Antibody Fv mutants against a Burkholderiales DUF2946 domain-containing protein

Target sequence: MDPLVQKALQRWPDVPACTGWLALDARGQWWIRDAEVHPWPRQGDGRLDKVGASRIQHEKLVEFIQRNYAADPQGYWFFQNGPQRVYVDLEAAPLILRLHGMEDGGLQPSWSAQTGQACVTTAGYVDENGRLFFATTAGPAIMHSLDTGLLAPWLDDALQTLALPGCEALRLERVHFGDLQRVLGFRTRPSIDLYAGREPPVGTA

Starting Fv: VH: QVQLVQSGAEVKKPGASVKVSCKAFGYGFSLSGIHWVRQAPGQGLEWVGWIAIFMGSTRYAQKFQGRVTMTRDTSISTAYMELSRLRSDDTAVYYCAREDFSFPEGPYSWGQGTMVTVSS VL: DIQMTQSPSSVSASVGDRVTIACQASQYISDDENWYQQRPGKAPQLLIYAASSLRSGVPSRFSGSGSGTDFTLTINSLQPEDFATYYCQQDYSAPLTFGGGTKLEIK

A model of the two together, with the target as the first chain:
Amino acid sequence: MDPLVQKALQRWPDVPACTGWLALDARGQWWIRDAEVHPWPRQGDGRLDKVGASRIQHEKLVEFIQRNYAADPQGYWFFQNGPQRVYVDLEAAPLILRLHGMEDGGLQPSWSAQTGQACVTTAGYVDENGRLFFATTAGPAIMHSLDTGLLAPWLDDALQTLALPGCEALRLERVHFGDLQRVLGFRTRPSIDLYAGREPPVGTA
Amino acid sequence: QVQLVQSGAEVKKPGASVKVSCKAFGYGFSLSGIHWVRQAPGQGLEWVGWIAIFMGSTRYAQKFQGRVTMTRDTSISTAYMELSRLRSDDTAVYYCAREDFSFPEGPYSWGQGTMVTVSS
Amino acid sequence: DIQMTQSPSSVSASVGDRVTIACQASQYISDDENWYQQRPGKAPQLLIYAASSLRSGVPSRFSGSGSGTDFTLTINSLQPEDFATYYCQQDYSAPLTFGGGTKLEIK
């Protein structure tokens, strides 16, 4: 957490958390709304519906979000915006992995999350749609779709094993996407799960 | 580079209300806090309150509780302060100041001020 | 509420002088202390934040120091444009509070 964010938390300790404003897609892009939604809508295939949302494109702002991004104990991920905790709806996973060191026949693979954090994969999973998920030293992650082609030579035909050069072979477990939240310990829908707007307390403390 | 431009001067009668606007230019308005500070003629600076722009959470100085409302419209990057039941001792220049958590160059940028005169 | 006691309330000095303005908080505020310059008819402008950090574009003759409860603004080699009122301010806890101001007058 940035020092100015920590100071703001101390100054304004009672600012309520919010949901329904911010989302992260499976390509690592951040999306923001001008008005909260509950829930963040999804298309029939489970992708985030981005109608009425704007992509955050300013590099320094994206870097700020990513430096102040963390999970709560229940596995909901949030951006700490000064005193205000902003929970993030996740299209797929809280971290989006990119694979490096494999271009032009390179054999020195390394991973980073969209946050810029270097990470090491410790377990692998394949969902019902063929998407690759990982437990990592930085947290639960999905492989960026543009990098899946780099993995193809190092996957077996049955998608049971990933054996990158110089790395221990990683067994890939088949798990339905709905179960991955439990297996990896993250939650994707704070905009509905944490929303109390149907029966808010009135006149209580 | 962040700039704040406030609405023009107001002349009001006692008992009326005034709504001052503060339009932000640049990026990241939704991720900022806006403070309102006033200065009576010849006097020092007095904090009125603060709004966290993202969800609209507010904190007001106790002296203004019940008379001040701070709001924002993120679609036009504008914060508002409304002060009701005006008295002659509310005559002051009202400033907005942006608290920017996202950039370390310095956390406070000030608007030019809005003179509010309350007279019979 | 945290009271910020600023001294002196006014000072007269000549161009080239060194001027020191003191600010004392009524309780511990870490380094959560700022300094503002306000020229007549203008909005306050941030000079120093976090007790000692100089805002971009502020001349190096301005410096801030202190931590805890006692803070100082120093102007080395006073210039004619430094004629203004100076305020300290704490942003440690709400409500945010300002010192009473120091009016700097040129002899």

The site includes a helix bearing Lys7, Ala8 and Arg11, the loop from Trp12 to Pro16, a hydrophobic patch around Cys18, Trp21 and Val86, and a surface formed by Phe64 and Asn81 to Gln84. Binder residues are marked HC (heavy chain) or LC (light chain) and numbered sequentially along each chain; unmarked residues belong to the target. All structures and outcomes here are predicted by a model, and no binding has been measured.

The first mutant changes HC tryptophan 50 to leucine, and the predicted verdict is an impaired binder. In CDR-H2, the tryptophan lies against Trp12, Val15 and Pro83, whereas leucine reaches only Trp12. HC Thr74 also loses its hydrogen bond to the Asp34 backbone. The broad indole ring probably spans a surface that leucine is too small to cover, and it stays.

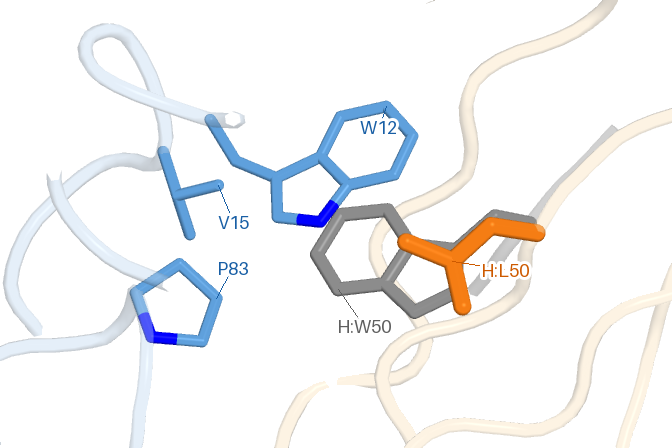
HC tryptophan 50 to leucine, with the old side chain in gray, the new in orange, and target residues Trp12, Val15 and Pro83 in blue. These views use one predicted model apiece and draw its polar contacts as dashes; some don't hold up in repeat predictions, and the text doesn't count them.

With HC phenylalanine 54 to methionine, the modelled grip on the target is far tighter than before. This CDR-H2 position keeps Cys18, Trp21 and Val86 and gives up Ile32 and Gln84, while HC Phe101 gains Leu4 and Val5. A flexible aliphatic chain may fit the hydrophobic patch more easily than a rigid ring, letting the rest of the Fv settle. This mutant becomes the best design so far.

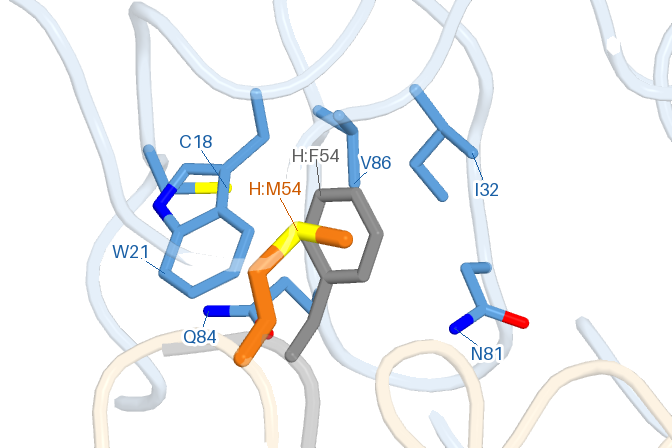
HC phenylalanine 54 to methionine, among Cys18, Trp21, Ile32, Gln84 and Val86.

After HC methionine 54 to leucine and HC methionine 55 to serine, the predicted affinity is about the same. Leucine holds Trp21 and Val86 and trades Cys18 for Ile32. Serine keeps its predecessor's contact with Cys18 and adds a hydrogen bond to Gln84, but the bond from HC Thr74 to Asp34 goes. Gains and losses may cancel, and the pair is not adopted.

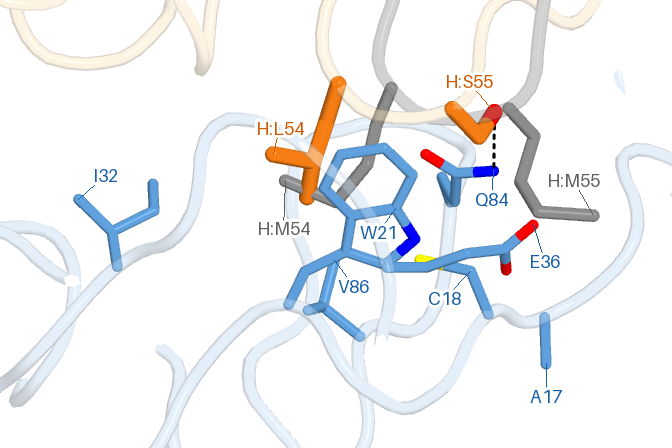
HC methionine 54 to leucine and methionine 55 to serine, with Cys18, Trp21, Ile32, Gln84 and Val86.

A mutant with HC phenylalanine 101 to tyrosine is predicted to perform like the best design so far. The CDR-H3 ring still rests against Leu4, Val5, Ala8, Phe64 and Gly82. It gains a hydrogen bond to Arg11 and loses Asn81 and Pro83, apparently an even exchange, so phenylalanine remains.

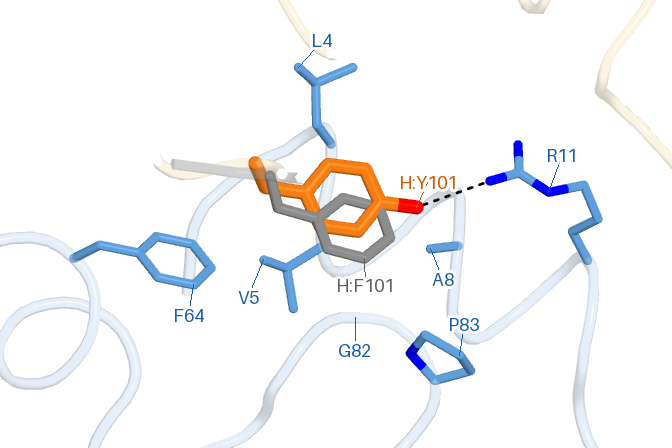
HC phenylalanine 101 to tyrosine, with Leu4, Ala8, Arg11, Phe64 and Pro83.

Combining HC methionine 54 to leucine with LC leucine 96 to tyrosine appears, in the model, to impair binding greatly. HC Leu54 meets Cys18, Trp21 and Val86, as methionine does. In CDR-L3, LC Leu96 only grazes Arg11, while tyrosine presses against Arg11 and Trp12 and hydrogen bonds to both. These added contacts do not explain the drop, and this mutant alone cannot separate the edits. Neither is kept.

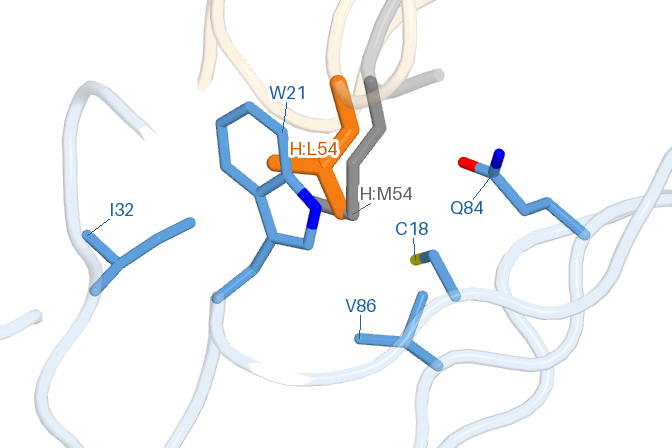
HC methionine 54 to leucine, beside Cys18, Trp21 and Val86.

For LC glutamate 33 to leucine, the computed verdict is an equivalent binder. Neither side chain makes lasting contact with the target from this CDR-L1 position, which probably explains why removing the charge matters little. Glutamate stays.

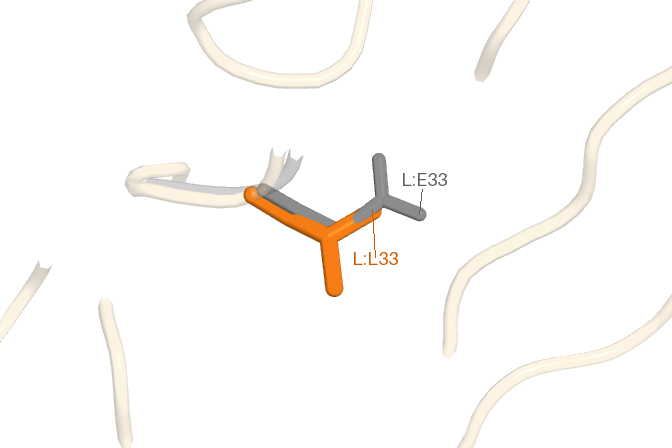
LC glutamate 33 to leucine, with no target residue near enough to draw.

With HC glycine 56 to alanine and HC serine 57 to tyrosine, the predicted grip is tighter than before. HC position 56 has no stable target contact in either form. The serine merely brushes Val15 and Pro16, but tyrosine lies along Asp14, Val15 and Pro16 and hydrogen bonds to the Asp14 backbone, which HC Arg59 ceases to do. Aromatic rings sit well against proline, so tyrosine is a plausible contributor, though alanine could also help by stiffening CDR-H2. Both edits enter the best design so far.

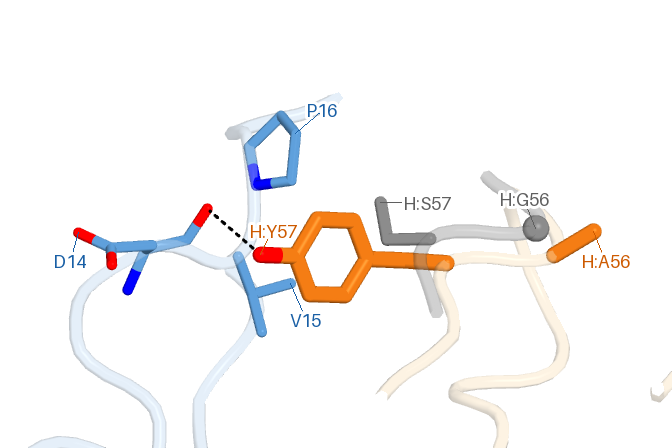
HC glycine 56 to alanine and serine 57 to tyrosine, with Asp14, Val15 and Pro16.

After HC histidine 35 to arginine, the computed affinity is essentially unchanged. The CDR-H1 histidine has only a marginal contact with Trp12, and arginine brings a positive charge close to Arg11. LC Leu96 closes on Arg11 and Trp12, perhaps offsetting the repulsion, while LC Asp32 loses its packing against Lys7. The edit is set aside.

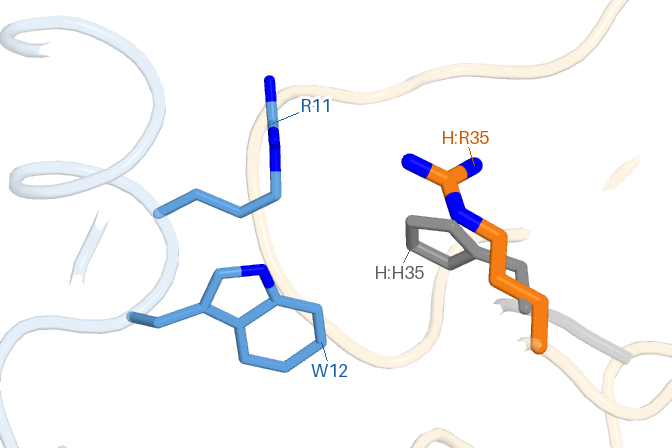
HC histidine 35 to arginine, near Arg11 and Trp12.

On the updated background, HC methionine 54 to leucine plus LC leucine 96 to tyrosine is predicted to underperform the best design so far. HC Leu54 keeps Trp21 and Val86 but loses Cys18. The tyrosine again turns a glancing contact into packing and hydrogen bonds with Arg11 and Trp12, and LC Asp32 eases off Lys7. A bulky ring may crowd this part of the site. The pair is dropped.

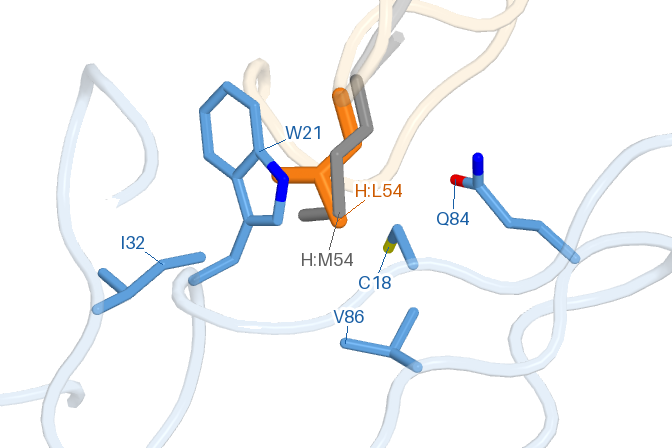
HC methionine 54 to leucine, with Cys18, Trp21, Ile32 and Val86.

HC glutamate 99 to aspartate appears to have no real effect on predicted binding. The shorter acid in CDR-H3 loses the salt bridge to Arg11 and only skims Trp12. That bridge therefore seems dispensable, at least while a negative charge remains nearby. Glutamate is retained.

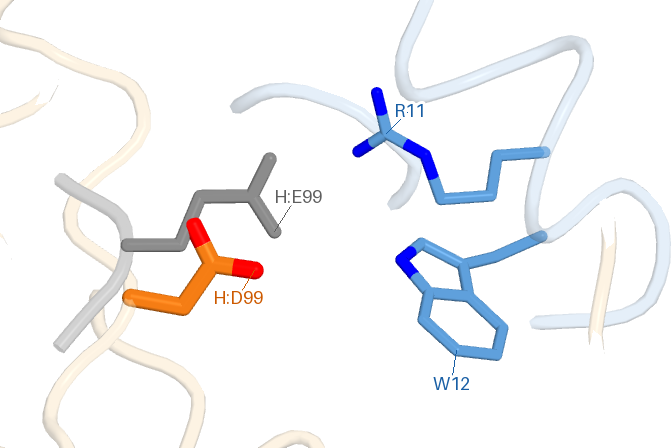
HC glutamate 99 to aspartate, near Arg11 and Trp12.

For HC methionine 54 to leucine alone, the predicted verdict is an equivalent binder. Leucine loses Cys18 but still covers Trp21 and Val86, as suits a hydrophobic residue of similar size. This points to LC Tyr96, alone or in combination, as the liability in the paired mutants. Methionine stays.

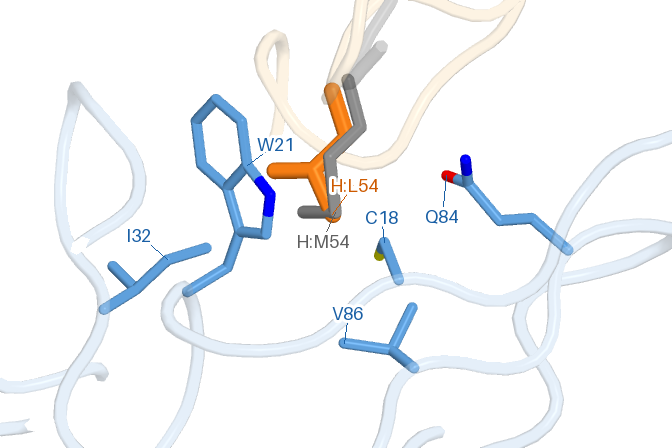
HC methionine 54 to leucine, among Cys18, Trp21, Gln84 and Val86.

With HC serine 30 to arginine, the modelled grip is neither clearly tighter nor looser. Serine hardly reaches Ile32 from CDR-H1, whereas arginine leans on it and forms a salt bridge with Asp34. Among other adjustments, HC Thr74 loses its bond to the Asp34 backbone and HC Met54 leaves Cys18, which may cancel the benefit. The edit is not carried forward.

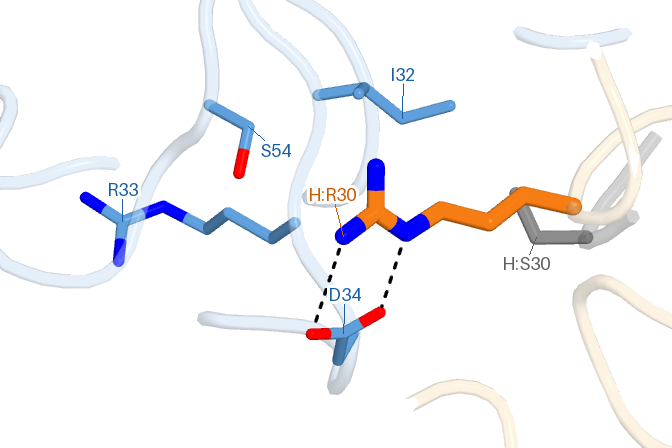
HC serine 30 to arginine, with Ile32, Arg33 and Asp34.

After HC glutamate 99 to asparagine and HC phenylalanine 101 to arginine, the predicted affinity is far lower. Asparagine gives up the Arg11 salt bridge and finds no steady partner. Where phenylalanine nestles among Leu4, Val5, Ala8, Phe64, Gly82 and Pro83, arginine only grazes Leu4 and Phe64, and the Fv shifts on the target. Placing a charge on this nonpolar surface is probably costly, though the loss of the acid beside Arg11 may contribute too. Neither edit is kept.

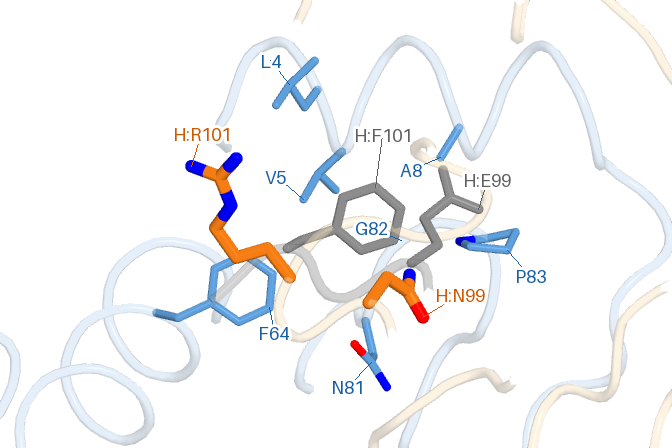
HC glutamate 99 to asparagine and phenylalanine 101 to arginine, with Leu4, Ala8, Phe64 and Pro83.

The mutant with HC methionine 54 to alanine and HC phenylalanine 101 to tyrosine is expected to underperform the best design so far. Alanine touches Cys18 and Trp21 but loses Val86, while tyrosine loses Val5 and hydrogen bonds to Arg11. The Fv changes position, with HC Leu31 leaving Leu61 and Asn81 for Trp21 and Val86. Since the tyrosine alone is neutral on an earlier background, an underfilled hydrophobic patch is the likelier cause. Both edits are dropped.

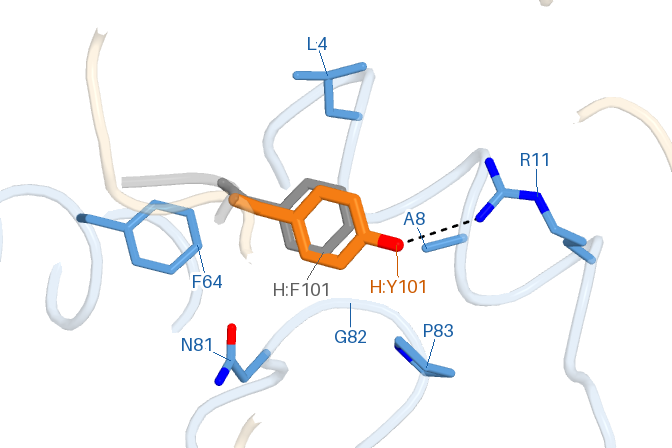
HC phenylalanine 101 to tyrosine, beside Ala8, Arg11, Phe64, Gly82 and Pro83.

HC methionine 55 to serine, by itself, appears to improve predicted binding. Methionine rests on Cys18; serine instead sits against Pro16 and hydrogen bonds to Gln84 through both side chain and backbone. A small polar residue seems to suit this edge of the patch. Context may matter, because the earlier mutant pairing it with HC Leu54 shows neither the backbone bond nor a gain. The edit is kept.

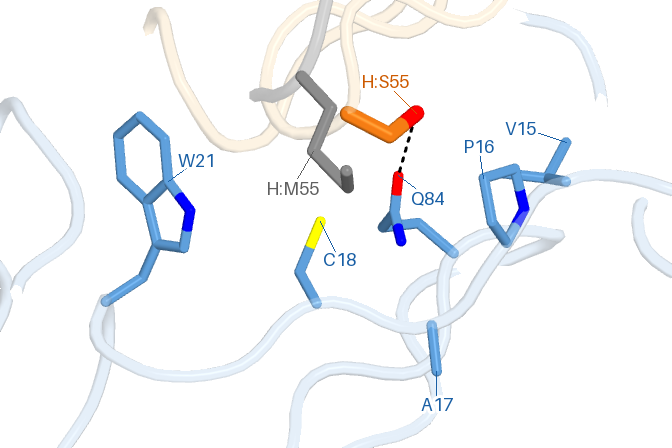
HC methionine 55 to serine, with Pro16, Cys18 and Gln84.

The best design overall is predicted to bind far better than the start. Its edits all lie in CDR-H2: HC phenylalanine 54 to methionine, methionine 55 to serine, glycine 56 to alanine and serine 57 to tyrosine.

Final Fv: VH: QVQLVQSGAEVKKPGASVKVSCKAFGYGFSLSGIHWVRQAPGQGLEWVGWIAIMSAYTRYAQKFQGRVTMTRDTSISTAYMELSRLRSDDTAVYYCAREDFSFPEGPYSWGQGTMVTVSS VL: DIQMTQSPSSVSASVGDRVTIACQASQYISDDENWYQQRPGKAPQLLIYAASSLRSGVPSRFSGSGSGTDFTLTINSLQPEDFATYYCQQDYSAPLTFGGGTKLEIK

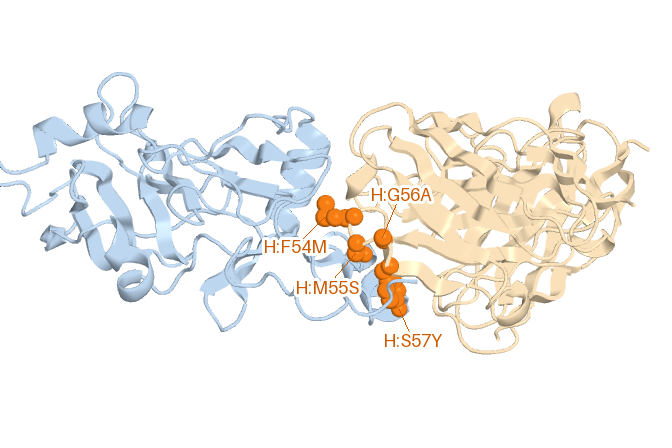
The final complex, with the target in pale blue, the binder in pale orange and side chains that differ from the start as orange spheres.

Against this target, the predictions favor broad aromatic side chains at the center of the interface: HC Trp50 on Trp12, Val15 and Pro83, and phenylalanine or tyrosine at HC 101 against Ala8 and Phe64. HC 54 does best with a medium-sized aliphatic residue, methionine or leucine, facing Trp21 and Val86. Alongside HC Met54, they favor serine at HC 55 to hydrogen bond with Gln84, and the HC Ala56 and Tyr57 pair, whose ring covers Asp14 to Pro16. LC Asp31 and Asp32 meet Lys7, and HC Glu99 and LC Asp91 meet Arg11, although the glutamate can be shortened without apparent cost and an added salt bridge to Asp34 brings no net gain.

The predictions argue against leucine at HC 50 and phenylalanine at HC 54. On the less direct evidence of paired edits, they also discourage alanine at HC 54, tyrosine at LC 96, and arginine at HC 101 together with asparagine at HC 99.